Side-chain swaps in an antibody against a Bet v I family protein

The starting design is an antibody Fv, a pair of heavy and light variable domains, modelled against a Bet v I/Major latex protein domain-containing protein from Hypocreales.

Target: MAALIKSKLLLGQVTRTFKSPISRTWALWSSFGATHLYIAGCTAVELHGFGVGSTRVLTIHGNKMHETLKYIDPDTHSLAYSIADSPGFPATGALGLIQLQKMGQDETEITWKGFADSVTPGAEEGMKQQLAKLYNDSIDKARITLEKETWV

Starting design: VH: QVQLVQSGAEVKKPGASVKVSCKASGYTFTDYFIHWVRQAPGQGLEWMGYIFAKYGTTKYAQNFQDRVTMTRDTSISTAYMELSRLRSDDTAVYYCARSVPSKAFFFDLDYWGQGTTVTVSS VL: DIVMSQSPSSLSASVGDRVTITCKSSQSLNSFFSDTSSLAWYQQKPGKSPKLLIYWGDKLESGVPDRFSGSGSGTDFTLTISSLQPEDFATYYCQQSWSPITFGQGTKLEIK

Predicted structure:
């Protein structure tokens, strides 16, 4: 995990909490092919393969985003995914990192960080603001699912 | 009050180079991108690239990558575009234009220079 | 590169007319982060530099008359002039606002 973010720029991060056990929270956030349940604006996802090296194609706000699972560790509740470069993203070599921490029996902290190899100059503050919005909206979406008492 | 004033018209022979200047006023020059866009006679607009004034970092359109150089001098709030190995089809009006920093993902060109006519003839 | 296609290439209209110009992109211009579009519209009069009218698909630039409006999403966009004025006879360009920037070929609006 440390090697994946070495020499990358931190674009932004969000830290929030769920009223949910860490095992349940991890079950949702580690579901690489179920992003329609927790990514804001995501209406469909296609998963190709499994484990590290698997890819997902998200339909988000009507766009296709191509992402690859780079790291997953259930012991530390951490995963990282790369994002294919695109014209609508003012950064290259983009990578997302999700880490969960147990705060109590029914309380889990999520830290979600975005990294890149480079950012278009002058886009740094705008990127930070856009990532914070996407991450916070996604956490709000996931909270609705996770904080329900019944789950089959 | 925002103004971009470009250097005067140029006449060049094929194989020469041209350097066009764009002097900015009425805003903090180092906070913005300067883009260069050209328009051949009777034709549409063609983006050539940008420079971010603070760092001097550039991005060029693929068709110009090997012939264009964009620079700036922050002490006089001026951007420059140099096009080398000129051909007759480089005859055009060359515009500089600024993009708003809050729109860095969306390069909307809110203020434009008056244009510089470059004529390349043998 | 994203290809931008405008329609029509030219049109004739009278003062007071409602005019629409369309622009299509070769791929979606929707933002990945929000319900906005990376599309702008410009007006250019003969011998003058372009002037920004609409940004983000439908936002009116400061100082532009409210008879101009932008609409659309995805790959299909429209510029509308609700009541044409004498000063509106010009060439109009759409632009996708990501890098590398690309423009439509233009729409010349002439007086009938």
């Amino acid at each position: 995990m440390a090697a994946l973010i070495k020499s990358k720029l931190l674009l932004g991060q969000v830290t929030r909490t769920f009223k949910s056990p860490i095992s349940r929270t991890w079950a949702l956030w580690s579901s690489f092919g179920a992003t329609h349940l927790y990514i804001a604006g995501c209406t469909a996802v296609e998963l190709h393969g499994f484990g590290v090296g698997s890819t997902r194609v998200l339909t988000i706000h009507g766009n296709k985003m191509h992402e690859t699972l780079k790291y997953i560790d259930p012991d530390t509740h951490s995963l990282a995914y790369s994002i294919a470069d695109s014209p609508g993203f003012p950064a290259t070599g983009a990578l997302g990192l999700i880490q969960l921490q147990k705060m109590g029996q029914d309380e889990t902290e999520i830290t979600w960080k975005g990294f890149a190899d480079s950012v278009t100059p002058g886009a740094e503050e705008g990127m930070k603001q856009q990532l914070a919005k996407l991450y916070n909206d996604s956490i709000d979406k996931a909270r609705i699912t996770l904080e329900k008492e019944t789950w089959v | 009050q925002v103004q971009l004033v470009q250097s005067g018209a140029e006449v060049k022979k094929p194989g020469a180079s041209v350097k066009v200047s764009c002097k900015a006023s009425g805003y903090t020059f180092t906070d913005y991108f300067i883009h260069w866009v050209r328009q051949a006679p009777g034709q549409g607009l063609e983006w050539m690239g940008y420079i971010f004034a603070k760092y001097g970092t550039t991005k060029y359109a693929q068709n110009f990558q090997d012939r264009v150089t964009m620079t700036r001098d922050t002490s006089i709030s001026t951007a420059y575009m140099e096009l080398s190995r000129l051909r007759s089809d480089d005859t055009a009006v060359y515009y500089c234009a600024r993009s708003v920093p809050s729109k860095a993902f969306f390069f909307d060109l809110d203020y434009w220079g008056q244009g510089t006519t470059v004529t390349v003839s043998s | 590169d994203i290809v931008m296609s405008q329609s029509p290439s030219s049109l004739s209209a009278s003062v007071g007319d409602r005019v629409t110009i369309t622009c299509k992109s070769s791929q979606s211009l929707n933002s990945f982060f929000s319900d906005t579009s990376s599309l702008a519209w410009y007006q250019q009069k003969p011998g003058k530099s372009p002037k920004l009218l609409i940004y983000w698909g439908d936002k009116l630039e400061s100082g532009v008359p409210d008879r101009f409006s932008g609409s659309g999403s995805g790959t299909d966009f429209t510029l509308t002039i609700s009541s044409l004025q004498p000063e509106d006879f010009a060439t109009y360009y759409c632009q996708q606002s990501w890098s590398p920037i690309t423009f439509g070929q233009g729409t010349k609006l002439e007086i009938k």

Numbering is sequential along each chain, with no antibody scheme applied, and the antibody's residues are marked heavy or light. All structures and outcomes here come from computer prediction of the interface, with nothing measured.

Heavy F33, F52, Y55 and T57 gather around the target loop at P121 and G122. In CDR-H3, heavy A104 meets target A123, while heavy F105 lies against target P90 and the helix bearing G126, M127 and Q130.

In CDR-L1, light S28, N30, S31 and D35 form hydrogen bonds around target H61 and N63. Light F32 rests on target N63, M65 and S86, and light F33 on target F89, Q130, L131 and L134. Light W98 covers target G88. Each step makes a swap in the parent, the best design so far.

1. Problem: What does light F33H do? Solution: Computed binding goes down. The phenylalanine sits among target F89, Q130, L131 and L134, whereas the histidine variant cannot be placed reliably. A smaller, polar ring probably suits this largely hydrophobic patch poorly.

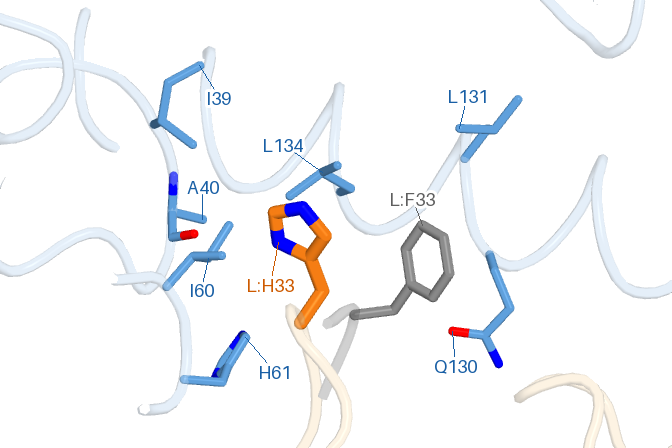
Light F33H is laid onto the parent's pose near target H61, Q130, L131 and L134, with the old side chain gray, the new one orange and target residues blue. Each close-up shows one of several predicted models, with close polar atoms joined by dashes; the discussion ignores those that don't recur across predictions.

2. Problem: How does light S34V fare? Solution: It is predicted to be deleterious. Serine only grazes target H61, yet with valine the model finds no dependable binding arrangement. So light a contact does not explain the loss; the branched side chain may disturb the shape of CDR-L1.

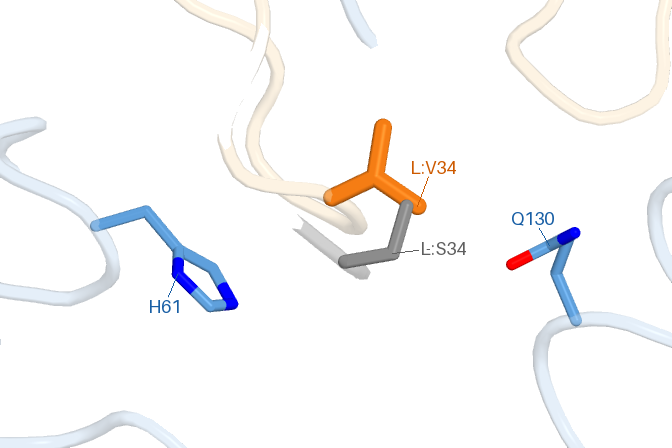
Light S34V is shown with target H61 and Q130.

3. Problem: What follows from heavy F52Y? Solution: The swap is predicted to be neutral, so the parent stays. Either ring lies against target P121 and G122, and the hydroxyl seems to add little. Heavy P101 gains contact with target G122, while heavy F33 loses it and heavy A104 leaves target A123.

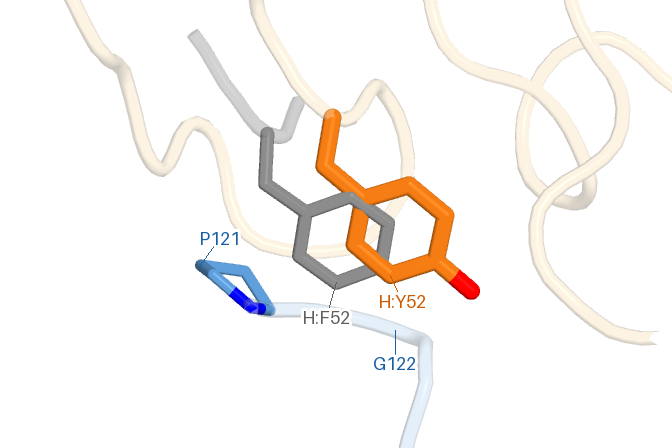
Heavy F52Y is shown with target P121 and G122.

4. Problem: How does light S28T compare with the parent? Solution: It scores about level and is not kept. Serine's hydrogen bond to target N63 gives way to a glancing contact, which suggests that this bond contributes little.

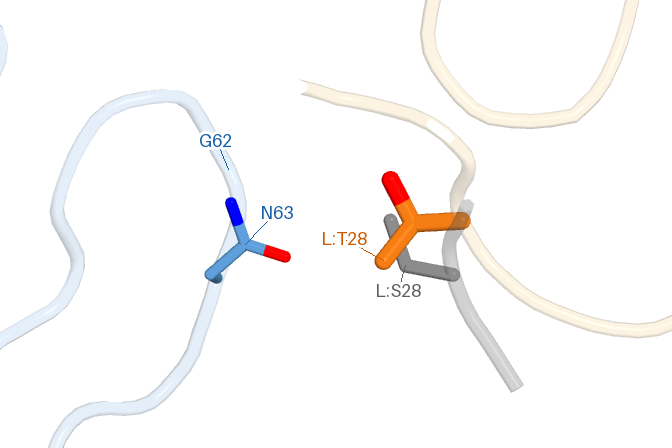
Light S28T appears beside target G62 and N63.

5. Problem: What is the effect of light W98F? Solution: Computed binding holds steady, and the parent remains. The smaller ring still covers target G88, so tryptophan's full bulk appears unnecessary. Heavy F52 loses contact with target P121, and heavy A104 with target A123, at no evident net cost.

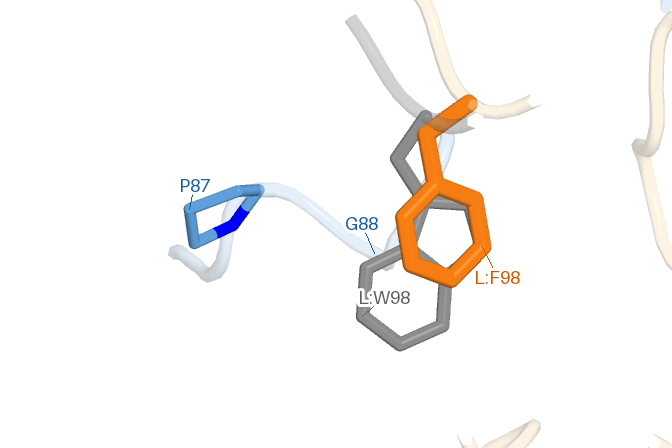
Light W98F is drawn with target P87 and G88.

6. Problem: What happens with light F33S? Solution: The variant is less likely to bind, by the model, which gives it no trustworthy position on the target. Small, polar serine presumably cannot replace the ring's contact with target F89, L131 and L134.

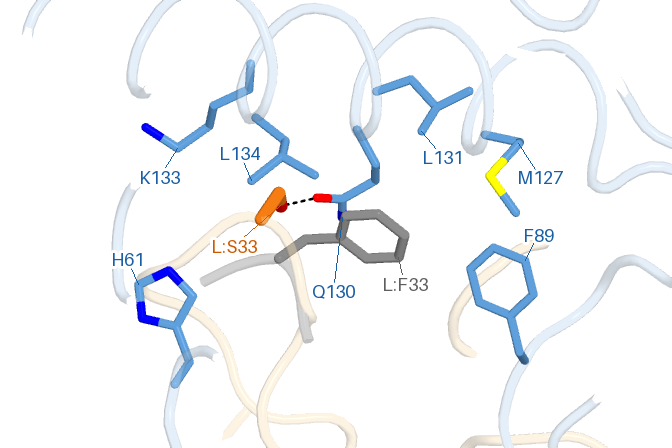
Light F33S is shown among target residues including F89, Q130, L131 and L134.

7. Problem: Where does light F33V rank? Solution: It scores below the parent, and its placement is uncertain. Valine is hydrophobic but short and branched, so greasiness alone seems insufficient to span target F89, L131 and L134 as phenylalanine does.

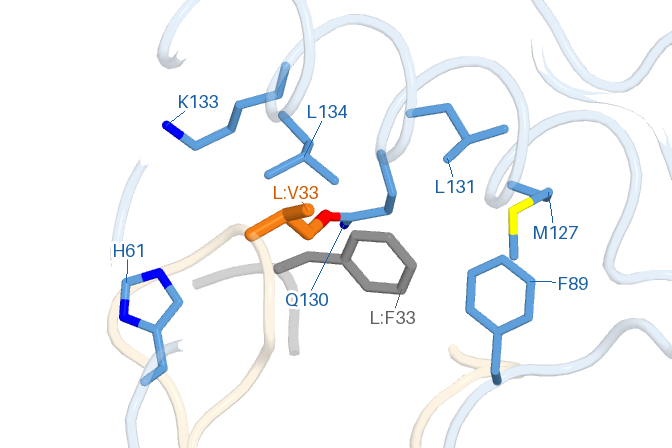
Light F33V appears with target residues including F89, M127, L131 and L134.

8. Problem: What does light F33W do? Solution: The modelled interaction gets weaker. No convincing complex emerges, although tryptophan offers a large aromatic surface to the patch around target F89 and L131. Taken with histidine, serine and valine, this suggests a site that needs phenylalanine's size and shape as well as its nonpolar character.

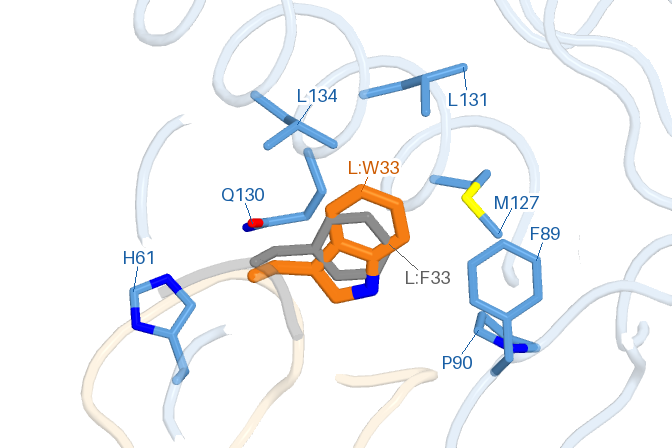
Light F33W is drawn with target residues including F89, P90, Q130 and L131.

9. Problem: How does light W98L fare? Solution: It is predicted to be neutral and is set aside. Leucine rests on target G88 as both aromatic residues do. Glycine leaves the backbone accessible, and several hydrophobic shapes can apparently cover it.

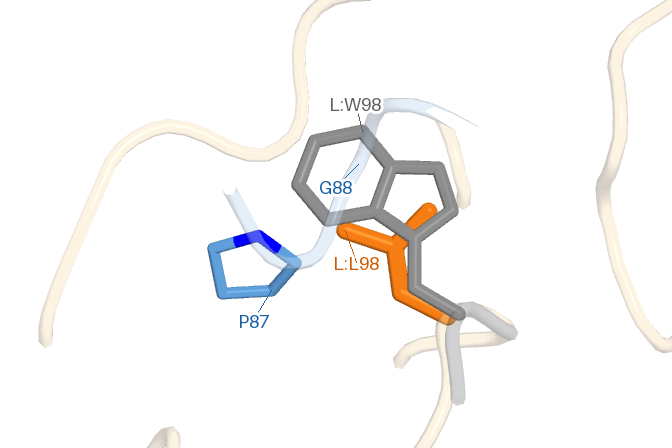
Light W98L is shown with target P87 and G88.

10. Problem: What follows from light S31P? Solution: Computed binding falls, and the starting design is still the parent. Serine makes a hydrogen bond to target N63 through its own backbone, while the proline variant has no reliable docked position. Proline lacks an amide hydrogen and restricts backbone angles, either of which could upset this part of the loop.

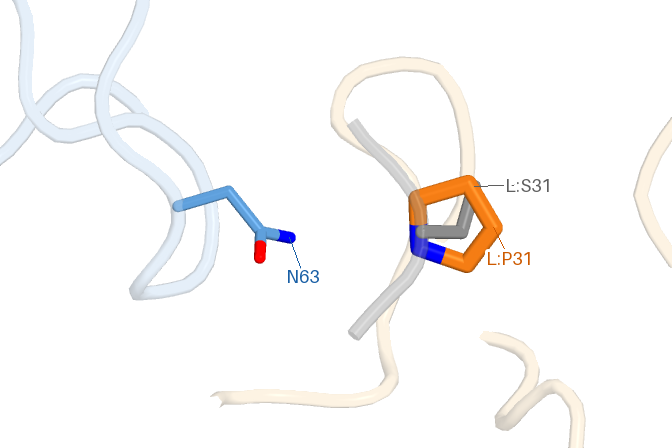
Light S31P appears beside target N63.

11. Problem: What is the effect of heavy F33Q? Solution: The modelled interaction gets stronger, and this variant becomes the parent. Glutamine keeps the contact with target G122 and adds a hydrogen bond to the backbone of target P121, whose carbonyl can accept one. That bond plausibly helps, though the surroundings also shift: heavy F107 now meets target T120 and A123, and heavy A104 loses the latter.

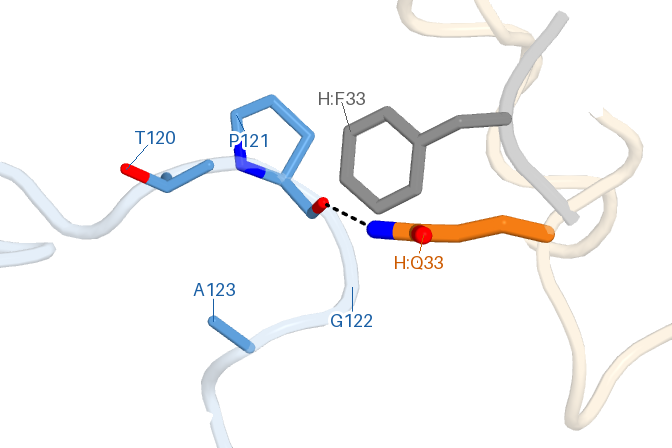
Heavy F33Q is shown with target T120, P121, G122 and A123.

12. Problem: How does heavy Y55S compare with the parent? Solution: It scores above it and is carried forward. In this parent the tyrosine has no consistent hold on the target, and serine only brushes target P121. The contacts offer no clear explanation, though shedding an idle, bulky ring may let its neighbours settle.

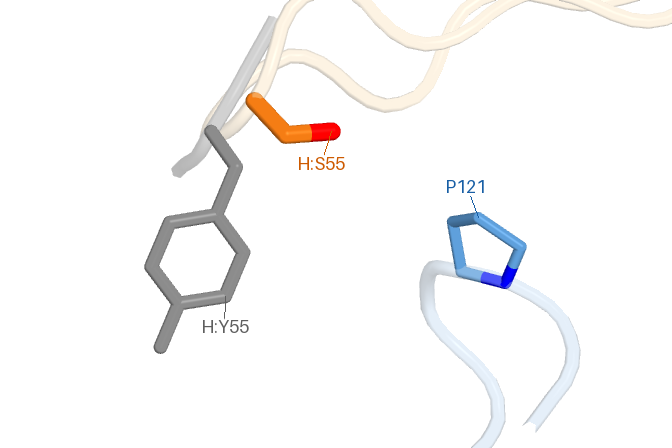
Heavy Y55S is drawn with target P121.

13. Problem: What happens with heavy F107Y? Solution: The swap is predicted to be deleterious and is dropped. Phenylalanine lies against target T120 and A123, whereas tyrosine just skims T120. The added hydroxyl may lack the room or the polar partner it would need for the ring to stay seated.

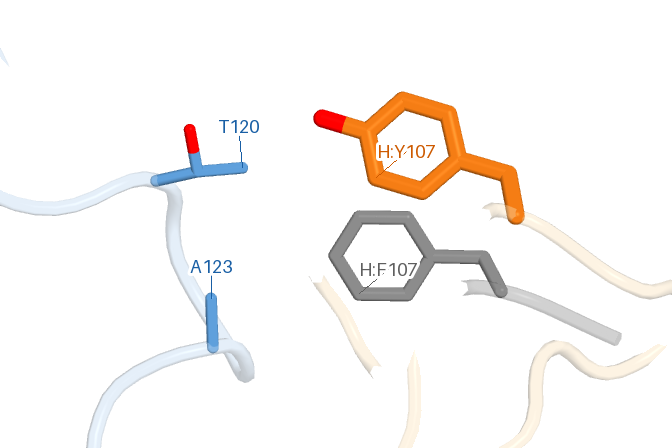
Heavy F107Y appears with target T120 and A123.

14. Problem: What does heavy A104D do? Solution: Computed binding goes up, and the swap is kept. Alanine rests against target Q130, which aspartate hardly reaches, so local contact does not explain the gain. Elsewhere, light N30 gains a hydrogen bond to the backbone of target G62, and light F32 trades target F89 for K64 and S86. The backbones of light S31 and F33 lose their bonds to target N63 and H61, respectively. The benefit may come indirectly from this resettling of CDR-L1.

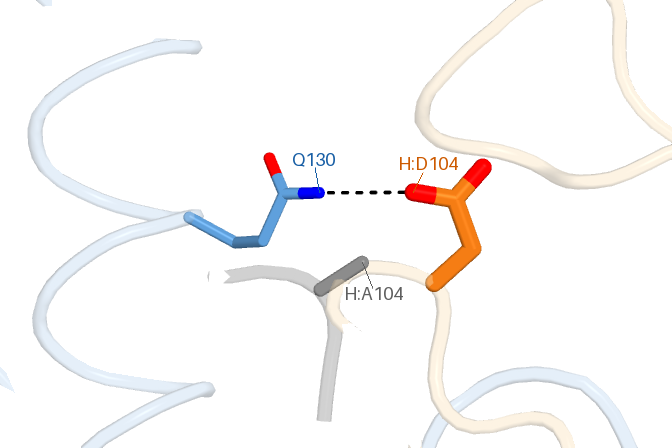
Heavy A104D is shown beside target Q130.

15. Problem: How does heavy Q33H fare? Solution: The variant is more likely to bind, by the model, and becomes the parent. Both side chains hydrogen-bond to the backbone of target P121, so the contacts do not separate them. Histidine may present its donor more rigidly than glutamine, while the original phenylalanine has no side-chain donor at all.

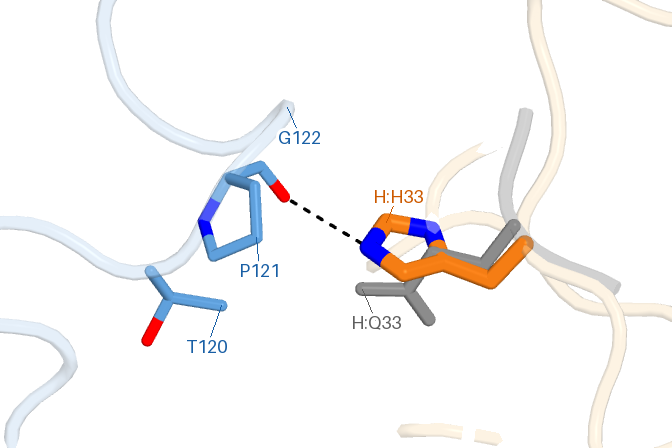
Heavy Q33H is drawn with target T120, P121 and G122.

16. Problem: What follows from light S99V? Solution: The modelled interaction is essentially unchanged, and the parent stays. Serine and valine each make only marginal contact with target P87, probably too little for their different chemistry to matter.

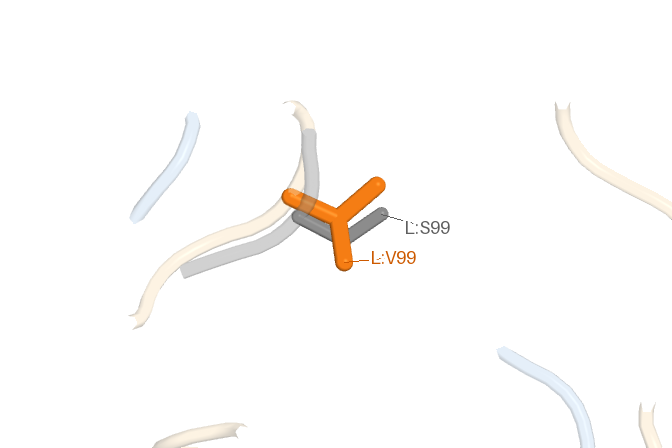
Light S99V is shown with no target residue close enough to be drawn.

The best design overall is the one from step 15. Relative to the start it carries heavy F33H, Y55S and A104D, with the light chain unchanged. It scores far above the starting design in predicted binding, and its interface is modelled with confidence.

Final design: VH: QVQLVQSGAEVKKPGASVKVSCKASGYTFTDYHIHWVRQAPGQGLEWMGYIFAKSGTTKYAQNFQDRVTMTRDTSISTAYMELSRLRSDDTAVYYCARSVPSKDFFFDLDYWGQGTTVTVSS VL: DIVMSQSPSSLSASVGDRVTITCKSSQSLNSFFSDTSSLAWYQQKPGKSPKLLIYWGDKLESGVPDRFSGSGSGTDFTLTISSLQPEDFATYYCQQSWSPITFGQGTKLEIK

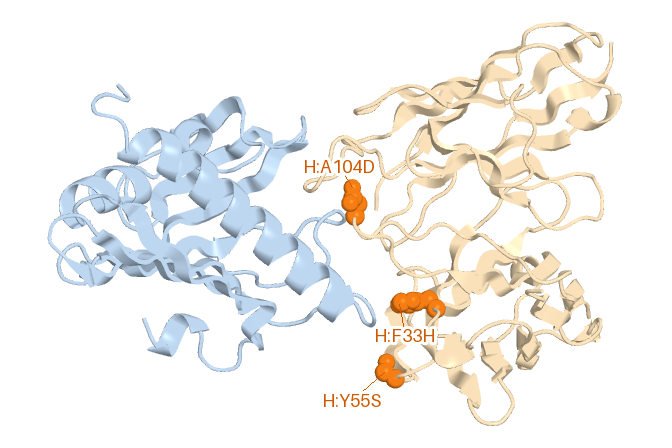
The whole final complex is shown with the target pale blue, the binder pale orange and the side chains that differ from the start as orange spheres.

On the light chain, the predictions favor preserving CDR-L1. Light 33 calls for phenylalanine, which in the final complex sits against target F89, P90, M127 and Q130; the smaller, larger and more polar replacements tried all score lower. Proline at light 31 and valine at light 34 are also best avoided. Light 98 accepts several sizeable hydrophobic side chains over target G88, and light 28 and 99 tolerate the modest swaps tried.

On the heavy chain, the predictions favor a hydrogen-bond donor at 33 facing the backbone of target P121, with histidine ahead of glutamine. They accept either phenylalanine or tyrosine at heavy 52, but prefer phenylalanine at heavy 107, beside target T120. Serine at heavy 55 and aspartate at heavy 104 suit the edge of the interface, for less certain reasons. The aromatic contacts of heavy F105 and light F32, and the hydrogen bonds from light N30 and D35 around target H61, also carry the modelled interface, although no swap tests them.